Single replacements in a nanobody against Burkholderia FlhD

The target was the flagellar transcriptional regulator FlhD from Burkholderia: MAEQHDISSAIAEFNRSYLMLAKWLLLANRDEATRQLGISEKTASRIASLTLAQIDDLAAGGKLFCAFRDELAPGRA

The starting nanobody, numbered sequentially and not by an antibody scheme: QVQLQESGGGLVQPGGSLRLSCIASGRTSSISSMGWFRQVPGKERTFVSGITLDDGFTYYVNSVKGRFTISRDRAKNTVYLQMNSLKPEDTAVYYCAAIISGANRIYWGQGTQVTVSS

Co-folded model of the target and the binder:
């Protein structure tokens, strides 16, 4: 049986992986990464400038950071 | 300044294994993360795997999960990429990469060729 702590830890791990990957991609090729990640230029600038400590803090915030880009027809971005 | 030197590339048959190494030198104490990219001729470098040096958090692209393992030896300022179950689509030049704490750029190694052919 999964505990609430296990779910929060899974979300934090997922968020950290997302932010770390996004930072790597943006530093390697900003324009391509922005297209691949489906994020705005403003968001790209924010992620690219995050320190490891800032990423850790954001990842632990309790809610999933990433989202599917074309989430079902009624809510498409 | 940080310098990165890769080793361990080569030619292997499908299903084979290789272990890449990357040694960092220079101002290594400020490196926050290291990782691997790969590049096929005519295409951009693509991310493969990364690891945080402080706590060893690893992350991989899906195409290599379960087959590649990134690890670090902090005492030697070295990261490794153990590549198992290699496929022809893994053929590429593999580049070591580092992010310096406080810097918003990647430092690159020279690359090492990995060729997987039947």
């Amino acid at each position: 049986m999964a505990e609430q702590h296990d779910i929060s830890s899974a979300i934090a791990e997922f968020n950290r992986s997302y932010l770390m990957l996004a930072k790597w991609l943006l530093l390697a090729n900003r324009d391509e990464a922005t297209r691949q990640l489906g994020i705005s230029e403003k968001t790209a600038s924010r992620i690219a400038s995050l320190t490891l400590a800032q990423i850790d803090d954001l990842a632990a915030g309790g809610k999933l950071f990433c989202a599917f880009r074309d989430e079902l027809a009624p809510g498409r971005a | 300044q940080v310098q990165l030197q890769e080793s361990g590339g080569g030619l292997v048959q499908p299903g084979g294994s290789l272990r890449l190494s990357c040694i960092a030198s220079g101002r290594t104490s400020s490196i926050s993360s290291m990782g691997w990219f790969r590049q096929v001729p005519g295409k951009e470098r693509t991310f493969v795997s990364g690891i945080t040096l402080d706590d060893g958090f690893t992350y991989y692209v899906n195409s290599v999960k379960g087959r590649f393992t990134i690890s670090r030896d902090r005492a030697k300022n070295t990261v490794y990429l153990q590549m198992n179950s290699l496929k022809p689509e893994d053929t590429a030049v593999y580049y070591c990469a580092a992010i310096i704490s406080g810097a918003n750029r990647i430092y690159w190694g020279q690359g090492t060729q990995v060729t997987v052919s039947s």

All structures and binding outcomes here were computed, and none was measured in an experiment.

1. Phenylalanine in place of Tyr59, in the nanobody's CDR2, was predicted to improve binding. The tyrosine had packed against the target's Met20 and Trp24 and made a hydrogen bond to Trp24. Phenylalanine gave up that bond, kept both packing partners and added Leu21. This greasy patch probably suited a fully nonpolar side chain better than one carrying a hydroxyl. The variant became the parent sequence.

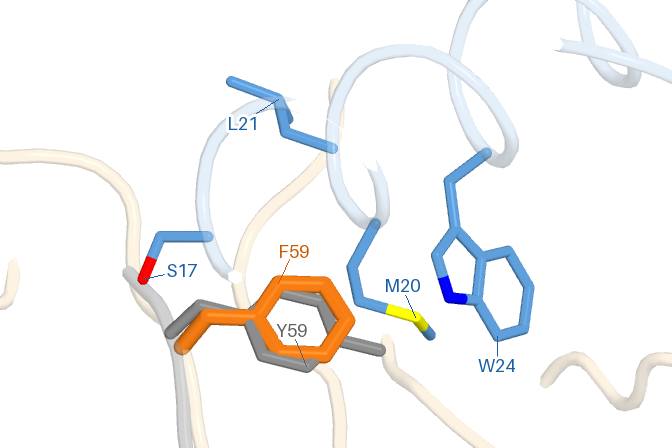
Phenylalanine in place of Tyr59 near the target's Ser17, Met20, Leu21 and Trp24, with the old side chain gray, the new one orange and target residues blue. Throughout, dashed lines are the polar contacts of just the one model drawn; some don't hold up in repeat predictions, and the text doesn't count them.

2. With leucine in place of Ala97 in CDR3, computed binding went down sharply. The alanine's methyl group had rested against the target's Trp24, whereas the leucine variant could not be placed on the target with confidence. A likely reading is that there was little room beyond a methyl next to the tryptophan ring. Ala97 stayed.

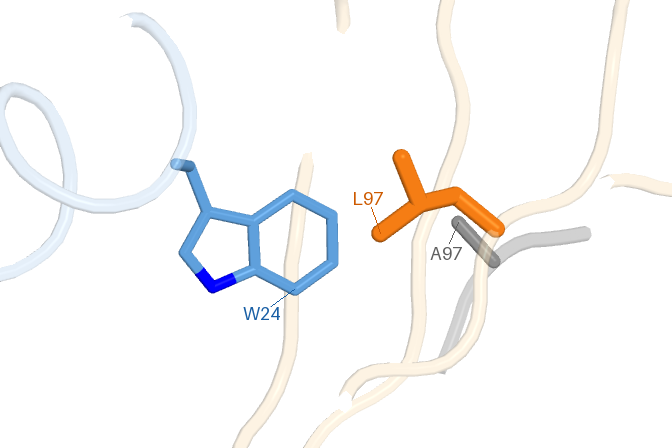
Leucine in place of Ala97, with the target's Trp24.

3. Aspartate in place of Phe57 in CDR2 was strongly disfavored by the calculation. The ring had lain against the target's Arg16 and Ser17, and aspartate traded that packing for a salt bridge with Arg16. The binder's Phe59 also exchanged its contact with Trp24 for one with Ser17, while its Ser33 picked up Trp24. An exposed charge pair apparently could not make up for the broad surface of the ring, and Phe57 was kept.

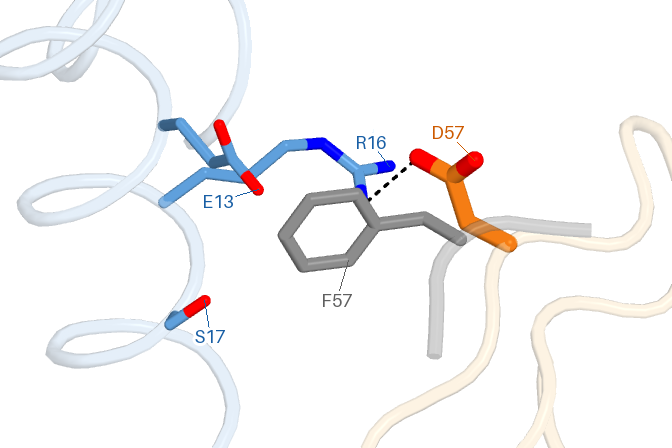
Aspartate in place of Phe57, with the target's Glu13, Arg16 and Ser17.

4. Tryptophan in place of Phe59 was predicted to be highly deleterious. It kept the target's Met20, packed on Ser17 and formed a hydrogen bond to the Ser17 backbone, but it lost Leu21 and Trp24. Elsewhere, the binder's Asp54 gained a salt bridge to Arg16 and its Thr52 came off the target's Leu52. The larger ring may have been too bulky to settle beside Leu21, and the new polar contacts did not rescue it. The parent sequence kept Phe59.

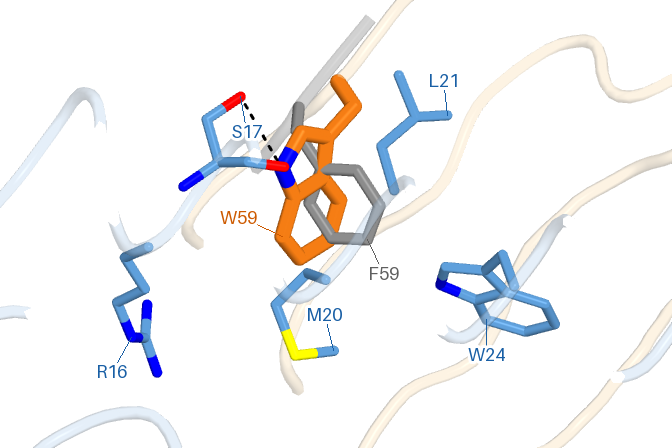
Tryptophan in place of Phe59, with the target's Arg16, Ser17, Met20, Leu21 and Trp24.

5. Computed binding fell steeply with valine in place of Phe57. Valine only grazed the target's Arg16 and no longer packed on Ser17. The binder's Phe59 again swapped Trp24 for Ser17, and its Ile99 gained a contact with Lys23. Since valine is nonpolar too, hydrophobicity alone seemed insufficient here, and the reach or flat face of the ring probably mattered. The replacement was dropped.

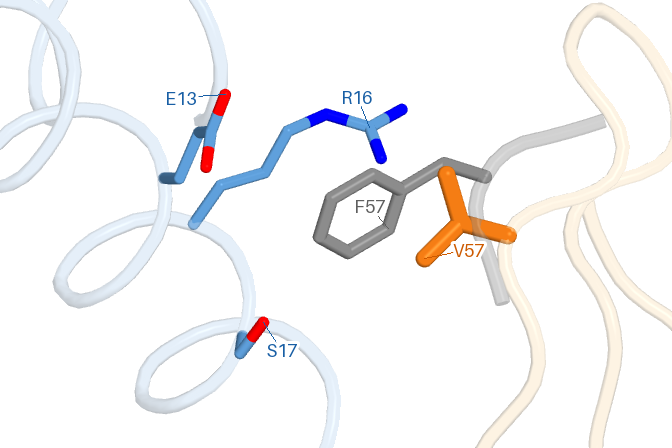
Valine in place of Phe57, with the target's Glu13, Arg16 and Ser17.

6. Valine in place of Ile106 in CDR3 was predicted to impair binding. Isoleucine had spanned the target's Trp24, Leu27 and Ala28. Valine, one carbon smaller, held the first two but lost Ala28, although the binder's Ser33 gained a contact with Trp24. The extra carbon probably helped fill the space at this end of the target helix, and Ile106 remained.

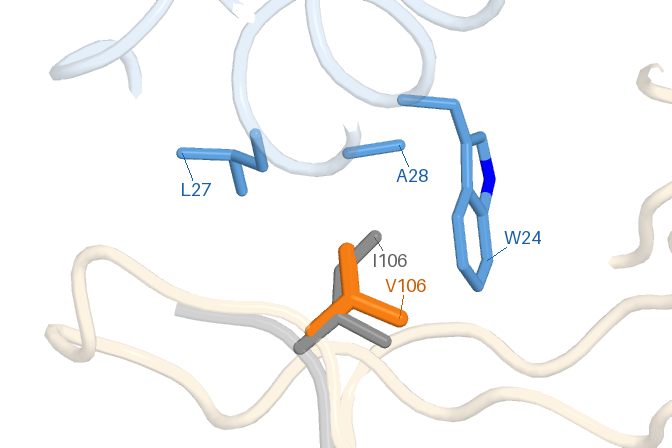
Valine in place of Ile106, with the target's Trp24, Leu27 and Ala28.

7. The calculation heavily disfavored alanine in place of Phe57. Only a glancing contact with the target's Arg16 survived from the ring's packing on Arg16 and Ser17. As with aspartate, the binder's Phe59 traded Trp24 for Ser17 and its Ser33 gained Trp24. Alanine adds neither charge nor bulk, so this result pointed to the missing ring itself as the main cost. The parent sequence was unchanged.

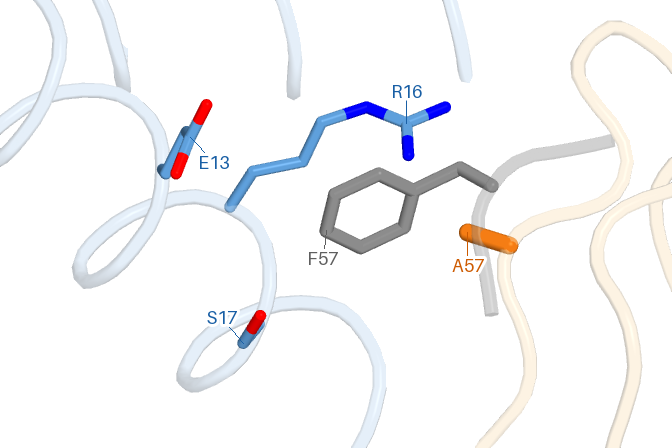
Alanine in place of Phe57, with the target's Glu13, Arg16 and Ser17.

8. Glutamate in place of Phe57 was predicted to impair binding severely. The modelled complex was too uncertain to show what succeeded the ring's contacts with the target's Arg16 and Ser17. Glutamate could in principle pair with an arginine, but the outcome matched the other replacements here, all of which removed the aromatic surface. Phe57 was retained.

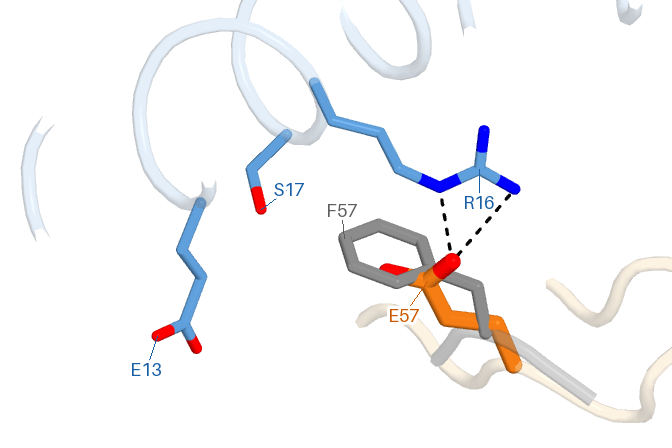
Glutamate in place of Phe57, with the target's Glu13, Arg16 and Ser17.

9. With methionine in place of Ser32 in CDR1, computed binding went down. Serine had packed only on the target's Leu52, while methionine also reached Met20 and Lys23, and the neighboring Ser33 gained packing and a hydrogen bond with Trp24. However, the binder's Thr52 lost the target's Leu52, and its framework Trp108 lost Ala28. The longer side chain may have won local contacts at the expense of the fit elsewhere. Ser32 stayed.

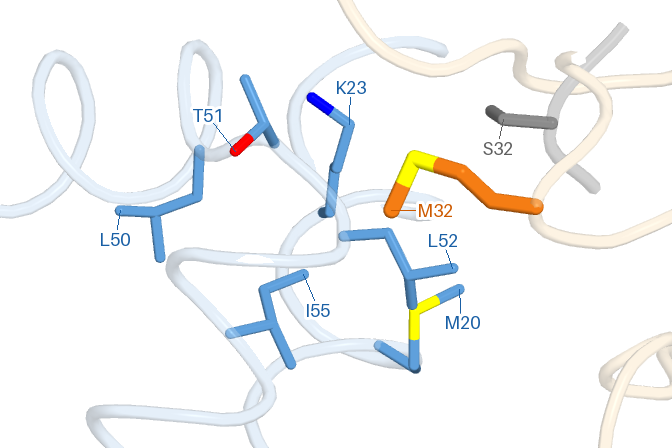
Methionine in place of Ser32, with target residues including Met20, Lys23 and Leu52.

10. Tryptophan in place of Asp55 in CDR2 sent computed binding far down. The aspartate had formed a salt bridge with the target's Arg16, and the variant yielded no reliable binding arrangement. Tryptophan can stack against arginine, but here the loss of the charge pair, the added bulk or both seemed to outweigh any such benefit. It was not carried forward.

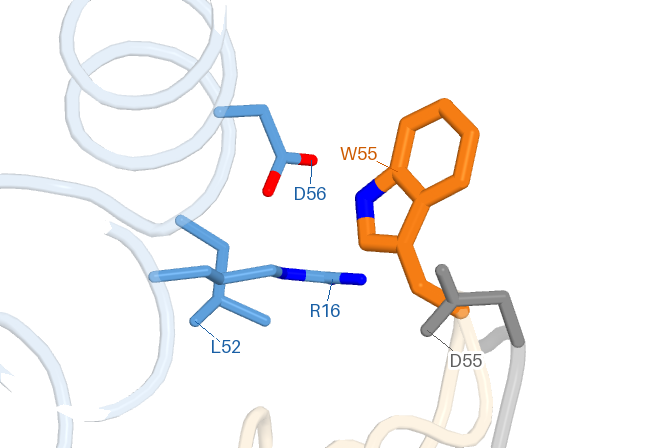
Tryptophan in place of Asp55, laid onto the parent sequence's pose, with the target's Arg16, Leu52 and Asp56.

11. Glutamate in place of Asp55 was predicted to be strongly deleterious. It preserved the negative charge that had paired with the target's Arg16, yet the position of the nanobody again became uncertain. Charge alone was therefore not enough. Both replacements here were larger than aspartate, so its short length, or its effect on the shape of the loop, may have been important. Asp55 was kept.

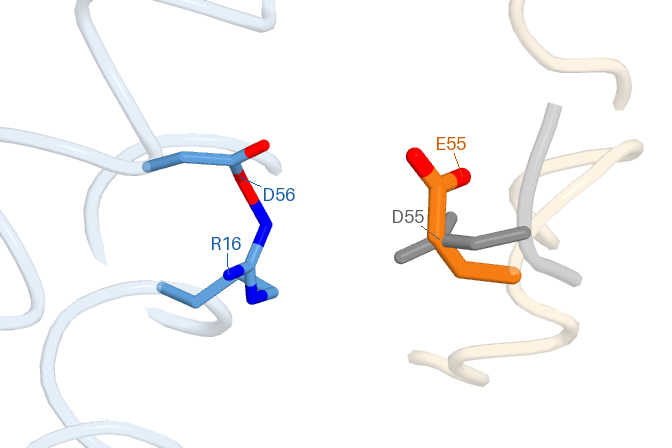
Glutamate in place of Asp55, with the target's Arg16 and Asp56.

12. Valine in place of Asn104 in CDR3 was sharply disfavored by the calculation. The asparagine had only brushed the target's Leu27, Ala48 and Ser49, and no dependable complex emerged for the variant. Such light contacts did not explain so large a drop. One possibility is that the loop needed a backbone shape that asparagine adopts more easily than a branched valine. Asn104 remained.

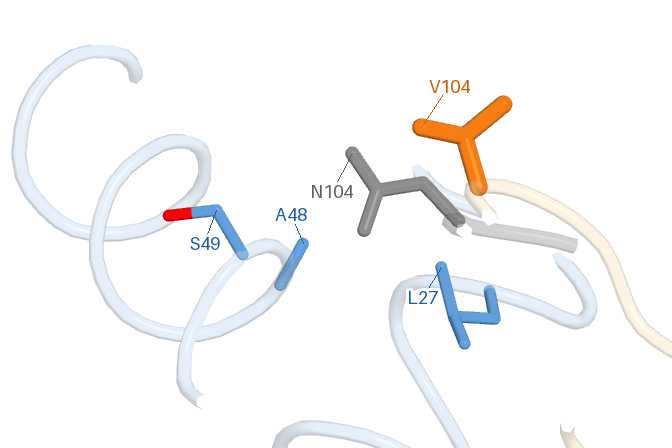
Valine in place of Asn104, laid onto the parent sequence's pose, with the target's Leu27, Ala48 and Ser49.

13. Computed binding went up with glutamate in place of Ser101 in CDR3. Serine had made no lasting contact with the target, whereas glutamate packed on Thr51 and formed a hydrogen bond to the backbone of Leu52. The binder's Ile99 also gained Lys23, while its Trp108 lost Ala28. The longer side chain probably bridged a gap to the start of a target helix, where free backbone NH groups make good partners for a carboxylate. This variant, with Phe59 and Glu101, became the parent sequence.

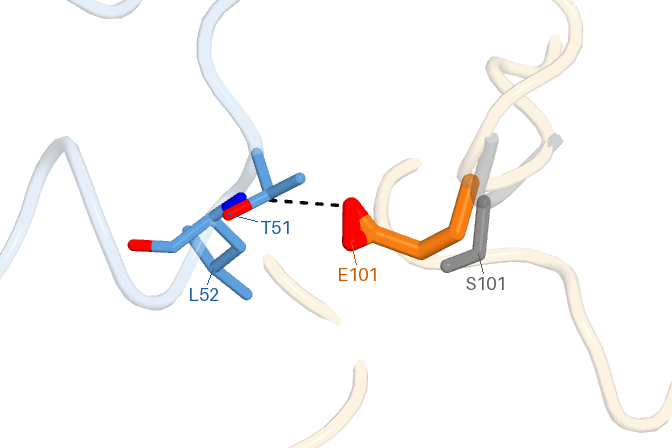
Glutamate in place of Ser101, with the target's Thr51 and Leu52.

14. Glutamate in place of Ile99 in CDR3 was predicted to impair binding. It kept the isoleucine's packing on the target's Lys23, Trp24 and Leu27, and added a salt bridge to Lys23 and a hydrogen bond to Trp24. The binder's Ser33 gained packing and a hydrogen bond with Trp24, its Trp108 regained Ala28, and its Asp54 no longer sat close to the like-charged Asp56 of the target. These contacts alone did not account for the decline. Stripping water from a carboxylate in such nonpolar surroundings may have cost more than the new bonds returned. Ile99 stayed.

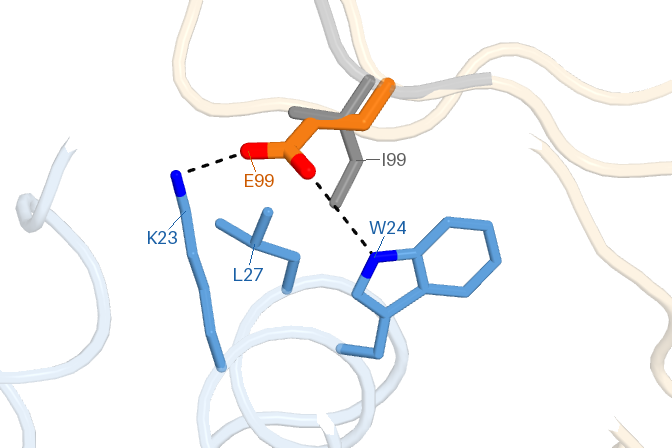
Glutamate in place of Ile99, with the target's Lys23, Trp24 and Leu27.

15. The calculation disfavored alanine in place of Ser33 in CDR1. In the parent sequence, serine had made only marginal contact with the target's Met20 and Trp24, while alanine packed on Trp24. That gain did not explain the poorer result, though the hydroxyl may have had a role in supporting the nanobody's own loops. Ser33 was retained.

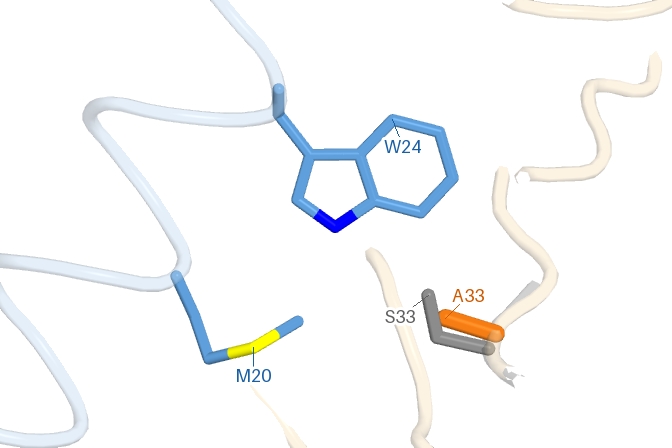
Alanine in place of Ser33, with the target's Met20 and Trp24.

16. Leucine in place of Phe59 was predicted to be beneficial. In this parent sequence the phenylalanine had packed on the target's Met20 and Trp24, whereas leucine packed on Ser17, Met20 and Leu21. The binder's Ser33 gained Trp24, its Thr52 lost Met20, and its Asp54 was no longer near the target's Asp56, which may have eased a repulsion. Leucine and tryptophan had both given up Trp24, but only leucine touched Leu21, suggesting that a compact nonpolar fit mattered more here than an aromatic ring. Leu59 joined Glu101 in the parent sequence.

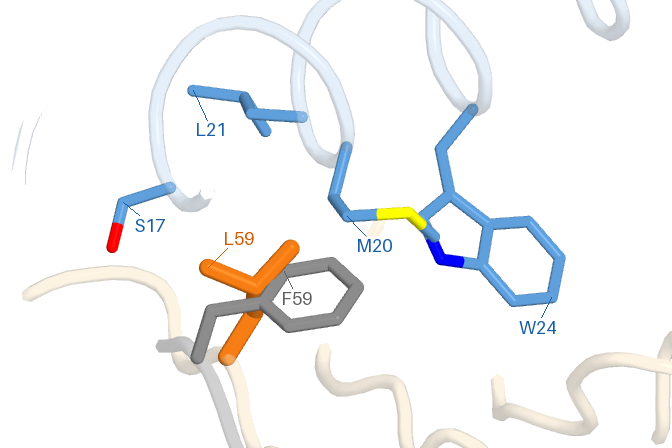
Leucine in place of Phe59, with the target's Ser17, Met20, Leu21 and Trp24.

17. With arginine in place of Gly35 in CDR1, computed binding dropped a long way. Glycine had been just within reach of the target's Trp24, and the variant gave no trustworthy pose. Having no side chain, glycine probably left room for the tryptophan ring, which a long, charged arginine would have crowded. Gly35 was kept.

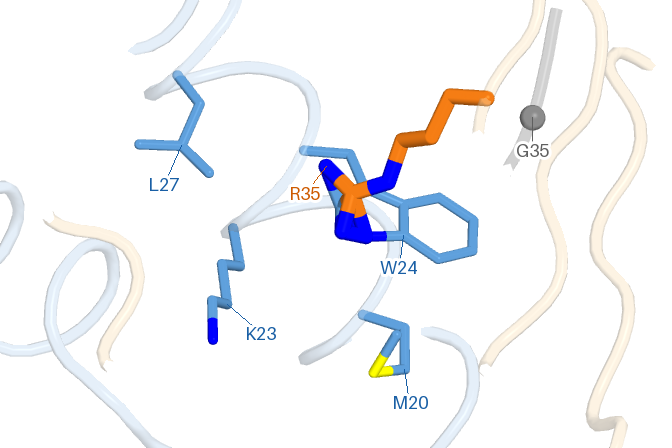
Arginine in place of Gly35, with the target's Met20, Lys23, Trp24 and Leu27.

The best design overall was variant 16, with leucine in place of the original Tyr59 and glutamate in place of Ser101. Its computed binding was far better than that of the starting nanobody, and its interface was modelled with confidence.

Its sequence was: QVQLQESGGGLVQPGGSLRLSCIASGRTSSISSMGWFRQVPGKERTFVSGITLDDGFTLYVNSVKGRFTISRDRAKNTVYLQMNSLKPEDTAVYYCAAIIEGANRIYWGQGTQVTVSS

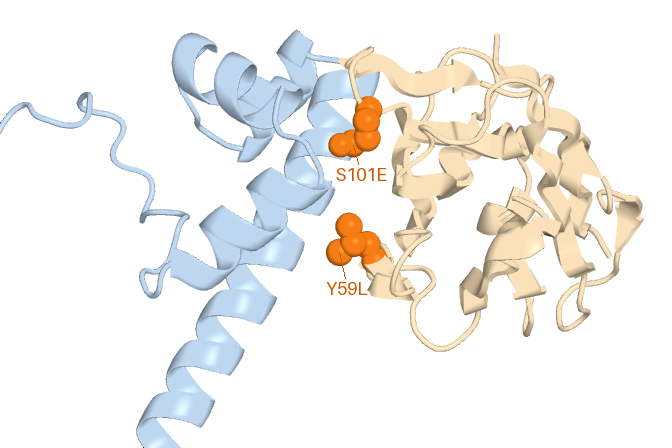
The final complex, with the target pale blue, the nanobody pale orange and the side chains that differ from the start, Leu59 and Glu101, as orange spheres.

For this target, the predictions favored a closely fitted, mostly nonpolar surface around its Trp24. The binder's Ser33, Ala97, Ile99 and Ile106 and its framework Phe37 and Phe47 all packed on that residue, with Ile99 and Ile106 also covering the target's Leu27, and Phe37, Ile106 and Trp108 covering Ala28. Isoleucine was preferred at binder positions 99 and 106, and small residues at 33, 35 and 97. Further along the same target helix, the calculation favored a compact nonpolar leucine at binder position 59, against Met20 and Leu21, and an aromatic ring at 57, against Arg16 and Ser17.

The favored charged contacts were specific ones: the short Asp55 paired with the target's Arg16, and Glu101 reaching the backbone of the target's Leu52. The predictions argued against adding bulk at binder positions 32, 35, 55, 59 and 97, shrinking Phe57 or Ile106, swapping the polar Ser33 or Asn104 for nonpolar residues, and trading good packing at 57 or 99 for a salt bridge.